# Fitting a nanobody to a Sel1 repeat protein

A helical surface that mixes greasy side chains with acidic ones poses a double problem. A binder must cover the nonpolar patches closely without stripping water from charged groups that it cannot pair. Here that surface belonged to a Sel1 repeat family protein from Xenorhabdus, and the binder was a nanobody.

Target sequence: MDEKTHIEILHALANSGHIGAQYELGTMYAEGKGVKQDYIKAKDWYEKAALQGDIDSQASLGFMYYNAEGIPQDYIKAKEWFEKAAAQGSAASQAFLGIMYYVLCIM

Starting nanobody: QVQLQESGGGLVQAGGSLRLSCAASGNIRSHSLMGWYRQAPGKEREFVAAIYSTGITFYADSVKGRFTISRDNAKNTVYLQMNSLKPEDTAVYYCASGSLRYWGQGTQVTVSS

Modelled complex:
Amino acid sequence: MDEKTHIEILHALANSGHIGAQYELGTMYAEGKGVKQDYIKAKDWYEKAALQGDIDSQASLGFMYYNAEGIPQDYIKAKEWFEKAAAQGSAASQAFLGIMYYVLCIM
Amino acid sequence: QVQLQESGGGLVQAGGSLRLSCAASGNIRSHSLMGWYRQAPGKEREFVAAIYSTGITFYADSVKGRFTISRDNAKNTVYLQMNSLKPEDTAVYYCASGSLRYWGQGTQVTVSS
Repeated sequence: MDEKTHIEILHALANSGHIGAQYELGTMYAEGKGVKQDYIKAKDWYEKAALQGDIDSQASLGFMYYNAEGIPQDYIKAKEWFEKAAAQGSAASQAFLGIMYYVLCIM
Repeated sequence: QVQLQESGGGLVQAGGSLRLSCAASGNIRSHSLMGWYRQAPGKEREFVAAIYSTGITFYADSVKGRFTISRDNAKNTVYLQMNSLKPEDTAVYYCASGSLRYWGQGTQVTVSS
């Protein structure tokens, strides 16, 4: 398997600020596809895309803080990221906000 | 769930042309980078071409000037126009999404001399 060129292209696009490439690279690190799994790198790439408004990256950060995926659990940060994604129409984020509000009683 | 389906492969004479298509289906979010890969018998899979959602393209040196990648973002479909085909282009061609999470089943391209 020679995925090196694909990964190099993603890094070049992500470093140039392309939101979709930042999200896709974050996902590759979170899942260990073509790269060694690294949740810290995943969070960093997702954060770059999320700060630019990417819905999928905002939801992914919410999940990472909610589930403590390679980073310390932080329900306040999870809620904040889910709220941004939900405001843009993320159904998954809306569902998790509901769980946090009605089931876990996090205000 | 996303599924990728390649089509357009076949047998062609050297110097001929083929056009491959890769259609995405299911509950797909926009794929920013889409790519084509190929694997010849006894060889490792290699990069052929990729296209970003804004239209930025990338090509392997071995196909530059002969192959053209394009996409229709509204249909989530990527095309690979292959011209001036050579026997060394014979391979199974695969479509892949940018995170490499989703791969097609492949389509055979055979170039006879």

All structures and outcomes below were predicted by computation, and none was measured. Residues are numbered sequentially along each chain, not by an antibody scheme. Each variant was built on the incumbent, the best design up to that point, and every edit was in the nanobody's binding loops, CDR1 to CDR3.

## Ser97Gln and Leu100Met

The predicted interface after Ser97Gln and Leu100Met in CDR3 was much less stable. Ser97 had only grazed target His6, whereas Leu100 had packed against target Glu3, His6 and Met28. The variant had no reliable pose, so neither the longer glutamine nor the more flexible methionine could be singled out.

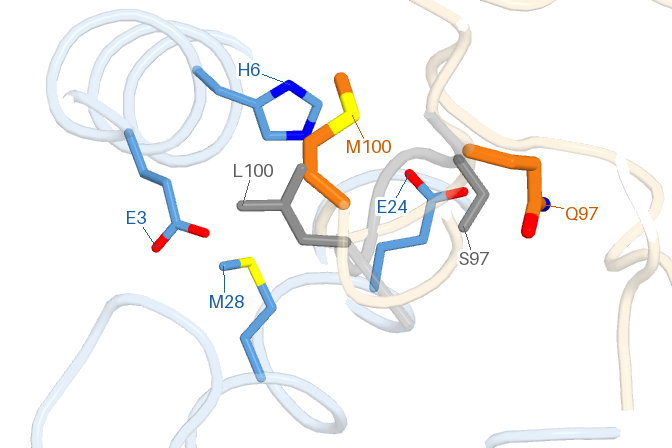
Ser97Gln and Leu100Met overlaid on the earlier pose near target Glu3, His6 and Met28, with old side chains gray, new ones orange and target residues blue. Throughout, dashed lines are the polar contacts of just the one model drawn; the description keeps to bonds found in a majority of the models.

## Gly98His and Ser99Met

Relative to the incumbent, modelled binding deteriorated sharply with Gly98His and Ser99Met. Gly98 had hydrogen-bonded through its backbone to target His6, and Ser99 had rested on target Thr27. The added bulk may have crowded CDR3, though no dependable placement emerged.

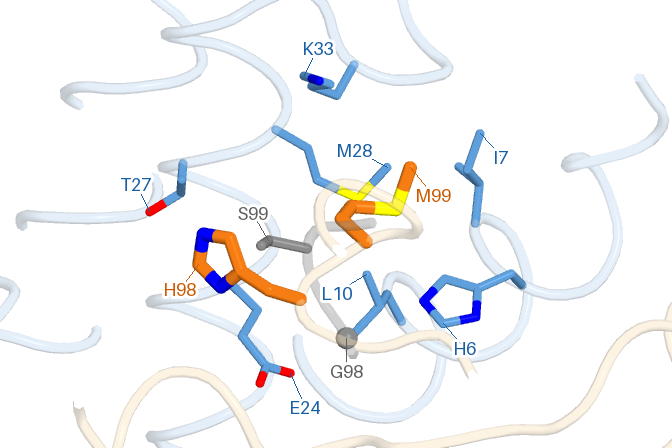
Gly98His and Ser99Met overlaid on the earlier pose near target His6, Glu24 and Thr27.

## Leu33Trp and Arg101Tyr

Leu33Trp with Arg101Tyr read as a large loss in predicted affinity. Leu33, in CDR1, had nestled against target His6, Ile9 and Leu10, its backbone bonded to target Glu24. Arg101 had formed a salt bridge with target Glu31, which tyrosine cannot do. The new complex was unresolved, and either edit could have been responsible.

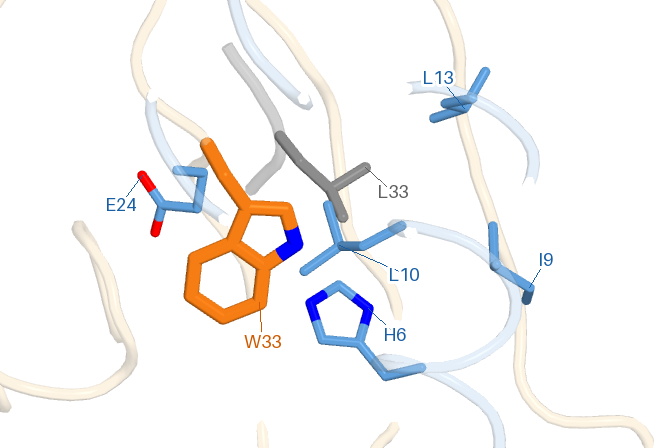
Leu33Trp beside target His6, Ile9 and Leu10.

## His31Asp

The predicted interface after His31Asp in CDR1 was much more stable. Histidine had scarcely reached target Glu24, while aspartate packed on target Gly20 and hydrogen-bonded to its backbone. A short carboxylate suits an exposed backbone amide, which plausibly outweighed the nearby like charge of target Asp54. This variant became the incumbent.

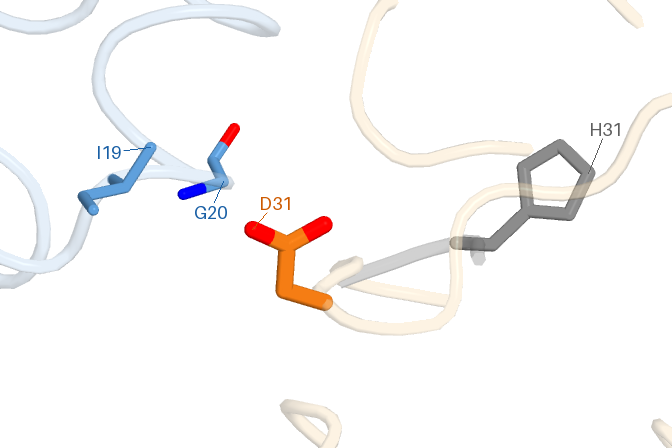
His31Asp beside target Ile19 and Gly20, with the old binder overlaid on the new pose.

## Leu33Ile and Leu100Arg

Against the new incumbent, computed binding fell steeply with Leu33Ile and Leu100Arg, and the pose became uncertain. Isoleucine moved a branch nearer the backbone where Leu33 had met target Ile9 and Leu10. Arginine put a charge where Leu100 had covered target Met28. Either might have spoiled the packing.

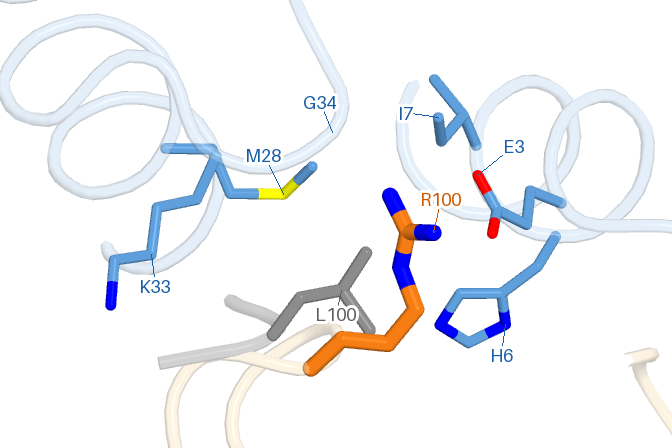
Leu100Arg near target Glu3, His6 and Met28.

## Leu100Asn

Leu100Asn alone brought a large drop in expected affinity. Asparagine resembles leucine in outline but is polar, and no credible pose replaced the packing on target Glu3, His6 and Met28. That contact probably depended on a nonpolar surface.

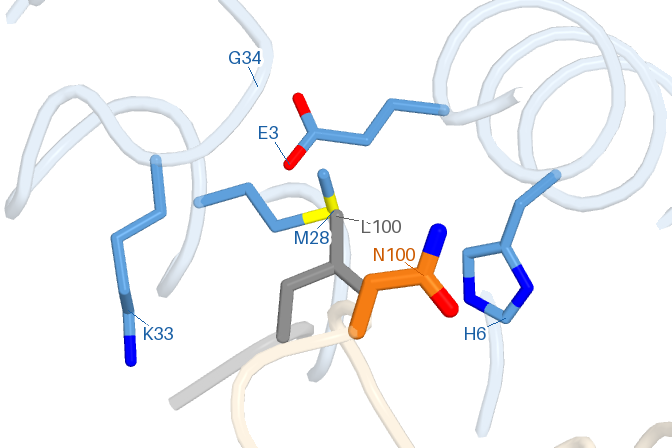
Leu100Asn near target Glu3, His6 and Met28.

## Phe58Tyr and Gly98Trp

The modelled interface after Phe58Tyr and Gly98Trp was far less stable. Tyr58, in CDR2, kept phenylalanine's contacts with target Ile9 and Leu13. Trp98 packed on target His6 and Leu10, and binder Leu33 reached target Leu13. However, the backbone bond from position 98 to target His6 disappeared, and binder Ser99 left target Glu24 and Thr27. The indole may have gained its packing by displacing CDR3.

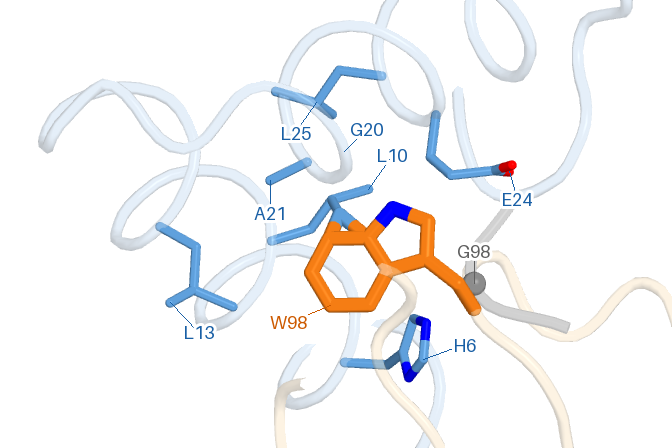
Gly98Trp among target His6, Leu10 and Glu24.

## Ile56His and Gly98Tyr

Predicted binding deteriorated greatly with Ile56His and Gly98Tyr. Ile56, in CDR2, had only brushed target Leu13 and His18. No trustworthy pose remained, but a ring had again replaced the glycine bonded to target His6, suggesting that position 98 tolerated bulk poorly.

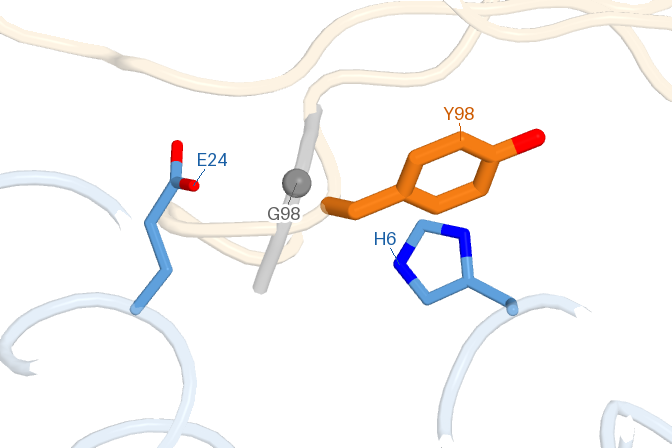
Gly98Tyr overlaid on the earlier pose near target His6 and Glu24.

## Leu100Thr

Leu100Thr read as a heavy loss in computed affinity and left the binder without a settled position. Shorter and more polar than leucine, threonine was presumably unable to cover target Glu3, His6 and Met28 in the same way.

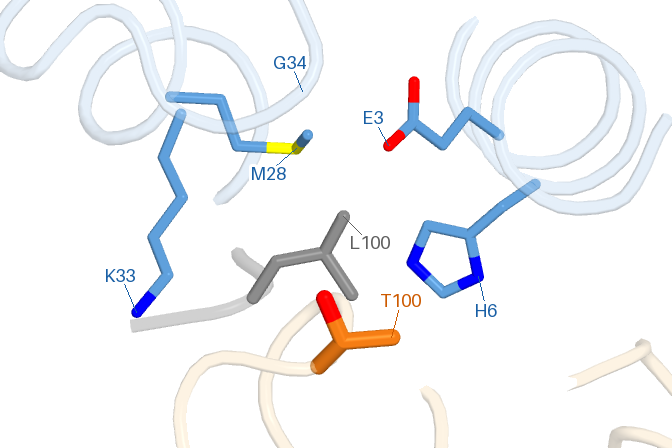
Leu100Thr near target Glu3, His6 and Met28.

## Ser32Arg and Ser99Asp

The predicted interface after Ser32Arg and Ser99Asp was much weaker, with no clear pose. In the incumbent, Ser32 of CDR1 skimmed target Glu24, and Ser99 packed on target Glu24 and Thr27. Aspartate could have repelled that glutamate, or arginine could have been too large.

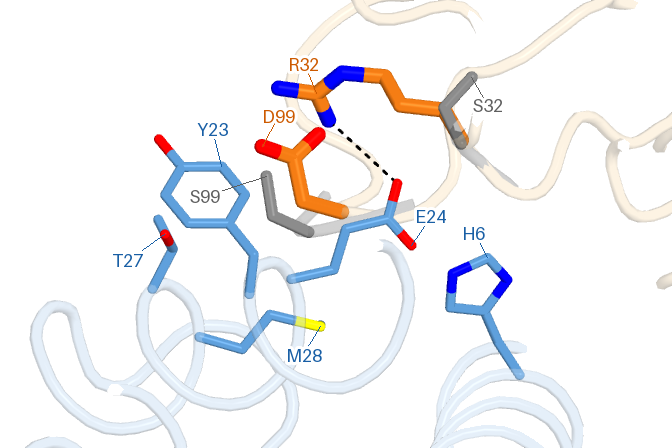
Ser32Arg and Ser99Asp near target Tyr23, Glu24 and Thr27.

## Gly98Asn and Leu100Pro

Modelled binding declined steeply with Gly98Asn and Leu100Pro, and the complex could not be placed reliably. Both replaced residues had engaged target His6. Losing glycine's freedom while adding proline's rigid ring may have reshaped CDR3.

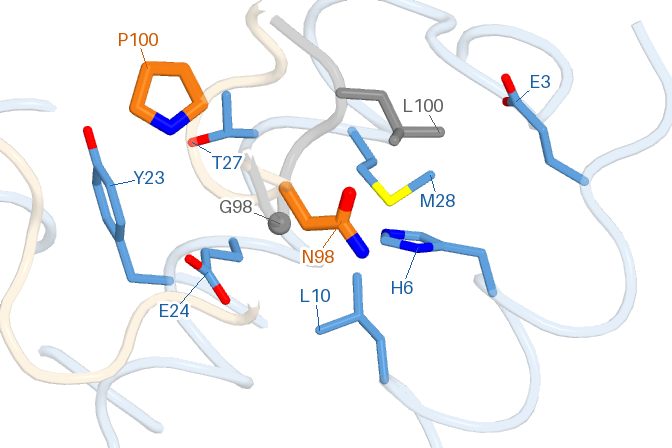
Gly98Asn and Leu100Pro overlaid on the earlier pose near target Glu3, His6 and Met28.

## Arg29Asp and Arg101Gln

Arg29Asp with Arg101Gln meant a large loss in expected affinity. Arg29, in CDR1, had lain on target Tyr23 and paired with target Asp54 and Asp56, while Arg101 had paired with target Glu31. Reversing one charge and removing the other probably suited this acidic surface badly, although no firm pose showed it.

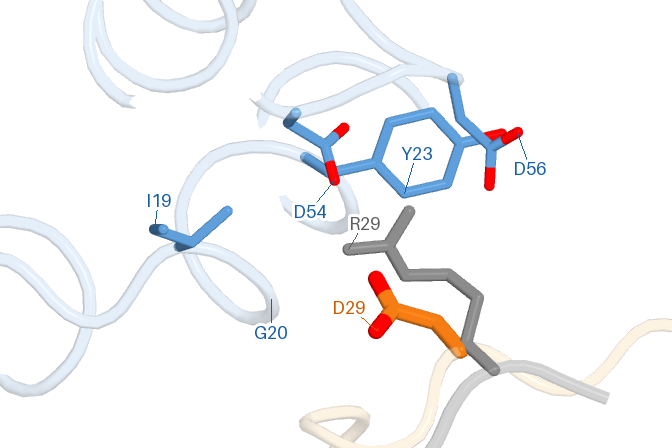
Arg29Asp overlaid on the earlier pose near target Tyr23, Asp54 and Asp56.

## Leu33Gly and Ser97Pro

The computed interface after Leu33Gly and Ser97Pro was far less stable, and its geometry was uncertain. Glycine removed the side chain that had covered target Ile9 and Leu10, while proline constrained the backbone near target His6. Their effects could not be separated.

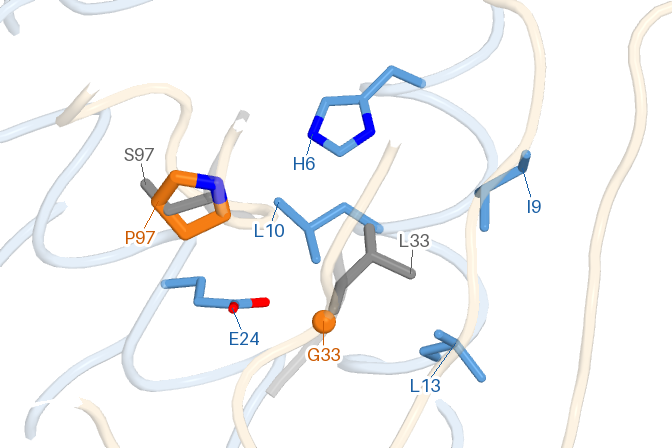
Leu33Gly and Ser97Pro near target His6, Ile9 and Leu10.

## Thr54Phe

Predicted binding worsened greatly with Thr54Phe in CDR2. Threonine had made only glancing contact with target His18, and the variant lacked a convincing pose. So slight a contact did not explain the loss.

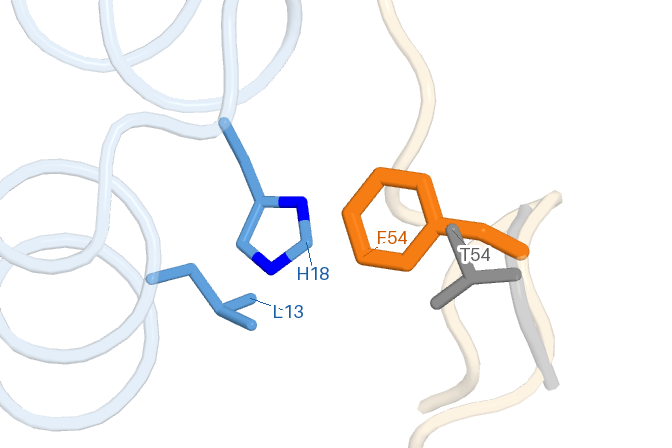
Thr54Phe overlaid on the earlier pose near target Leu13 and His18.

## Ser99Thr and Arg101Lys

Ser99Thr with Arg101Lys read as a gain in predicted affinity. Thr99 kept serine's contacts with target Glu24 and Thr27 while adding a methyl group. Lys101 stayed positive but only grazed target Glu31, arginine's salt-bridge partner. Binder Leu33 regained contact with target His6, and binder Leu100 reached target Lys33. Snugger packing may have helped, but neither edit was tested alone. Both entered the incumbent.

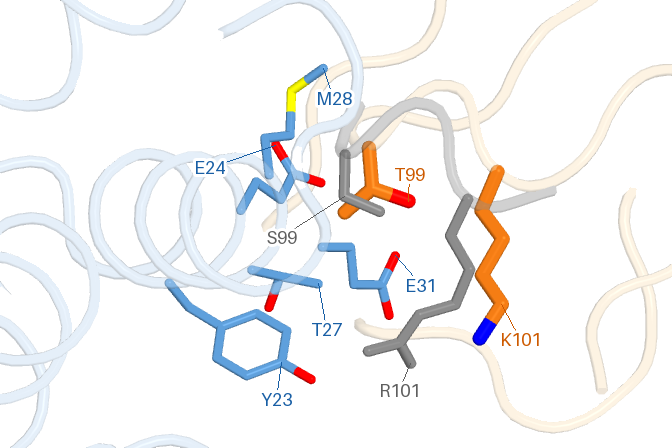
Ser99Thr and Arg101Lys near target Glu24, Thr27 and Glu31.

## Leu33Phe

The modelled interface after Leu33Phe was much less stable, and no reliable pose survived. Phenylalanine kept the hydrophobicity, so its larger, flat ring probably mismatched the space that leucine had filled against target His6, Ile9 and Leu10.

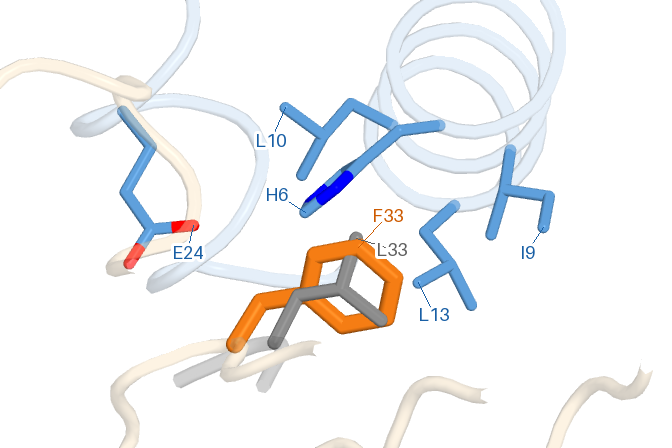
Leu33Phe beside target His6, Ile9 and Leu10.

## Ser32Arg and Thr99Gln

Relative to the incumbent, computed binding deteriorated sharply with Ser32Arg and Thr99Gln. Long side chains replaced small ones beside target Glu24, and the pose was left in doubt. Crowding was plausible, but Ser32Arg, though common to two failed variants, was never isolated.

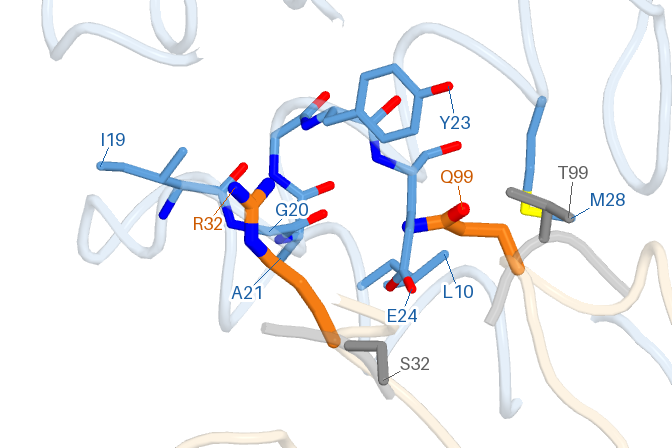
Ser32Arg and Thr99Gln overlaid on the earlier pose near target Gly20, Tyr23 and Glu24.

## Gly55Ser and Phe58Tyr

Gly55Ser with Phe58Tyr in CDR2 gave a gain in expected affinity. Position 55 made no lasting target contact before or after. Tyr58 stayed on target Ile9 but lost Leu13, while binder Thr99 reached target Met28 and binder Leu100 left target Lys33. These shifts did not clearly explain the gain, though it pointed to Trp98 as the earlier liability alongside Tyr58. Both edits joined the incumbent.

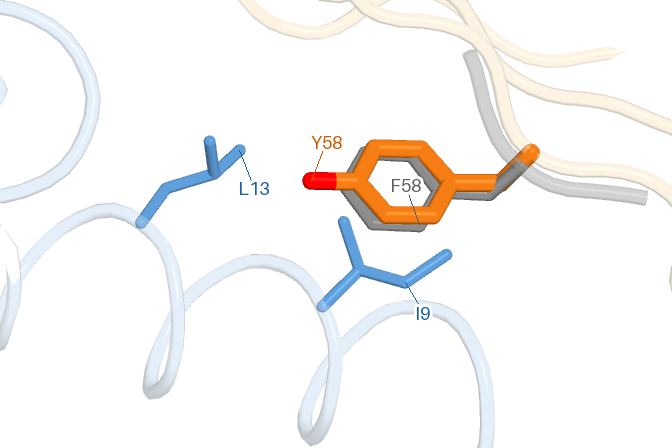
Phe58Tyr beside target Ile9 and Leu13.

## Ser97Leu

The predicted interface after Ser97Leu was less stable. Leucine, like serine, hardly reached target His6, so the larger side chain added no evident packing. The contacts left the decline unexplained.

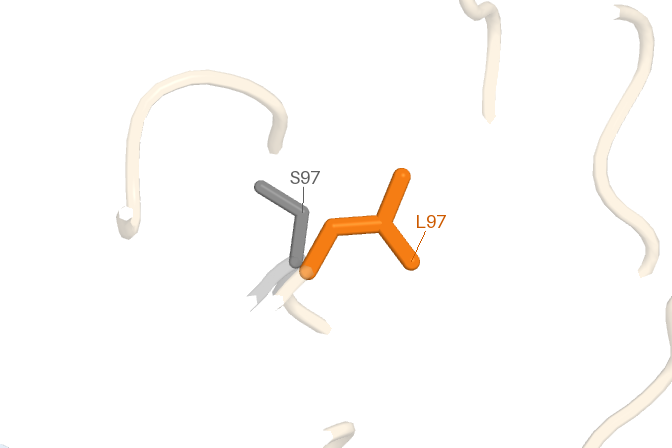
Ser97Leu, with no target residue close enough to be drawn.

## The resulting design

The best design carried His31Asp, Gly55Ser, Phe58Tyr, Ser99Thr and Arg101Lys. It was predicted to bind far better than the starting nanobody, with a confidently modelled interface in which Lys101 did form a salt bridge to target Glu31.

Final nanobody: QVQLQESGGGLVQAGGSLRLSCAASGNIRSDSLMGWYRQAPGKEREFVAAIYSTSITYYADSVKGRFTISRDNAKNTVYLQMNSLKPEDTAVYYCASGTLKYWGQGTQVTVSS

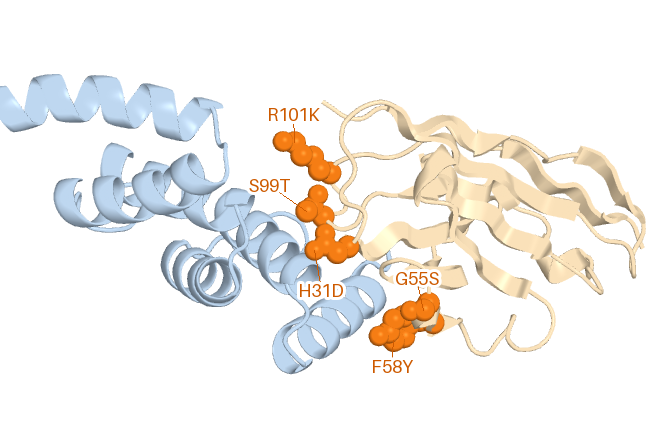
The final complex, with the target pale blue, the binder pale orange and side chains that differ from the start as orange spheres.

## What the target asks of a binder

The predictions favored leucine at binder position 33, against target His6, Ile9 and Leu10, and at position 100, against target Glu3, His6 and Met28. Between them, they favored glycine at 98, bonded to target His6, and a small, neutral side chain at 99. Aspartate at 31, meeting the target's Gly20 backbone, was the only isolated improvement. Positive residues at 29 and 101 complemented target Asp54, Asp56 and Glu31.

Binder Tyr58 covered target Ile9, and Tyr52 lay across target Leu13, His18, Gly20 and Ala21. Framework residues Tyr37, Arg45 and Phe47 held the target's N-terminal stretch, though they, like Tyr52, were never varied.

The predictions argued against replacing either leucine, enlarging Gly98, removing both positive charges, or adding bulky hydrophobic groups at 54 and 97. Many losses came from paired edits, so the firmest warnings concerned positions 33, 54, 97 and 100, which were tested singly.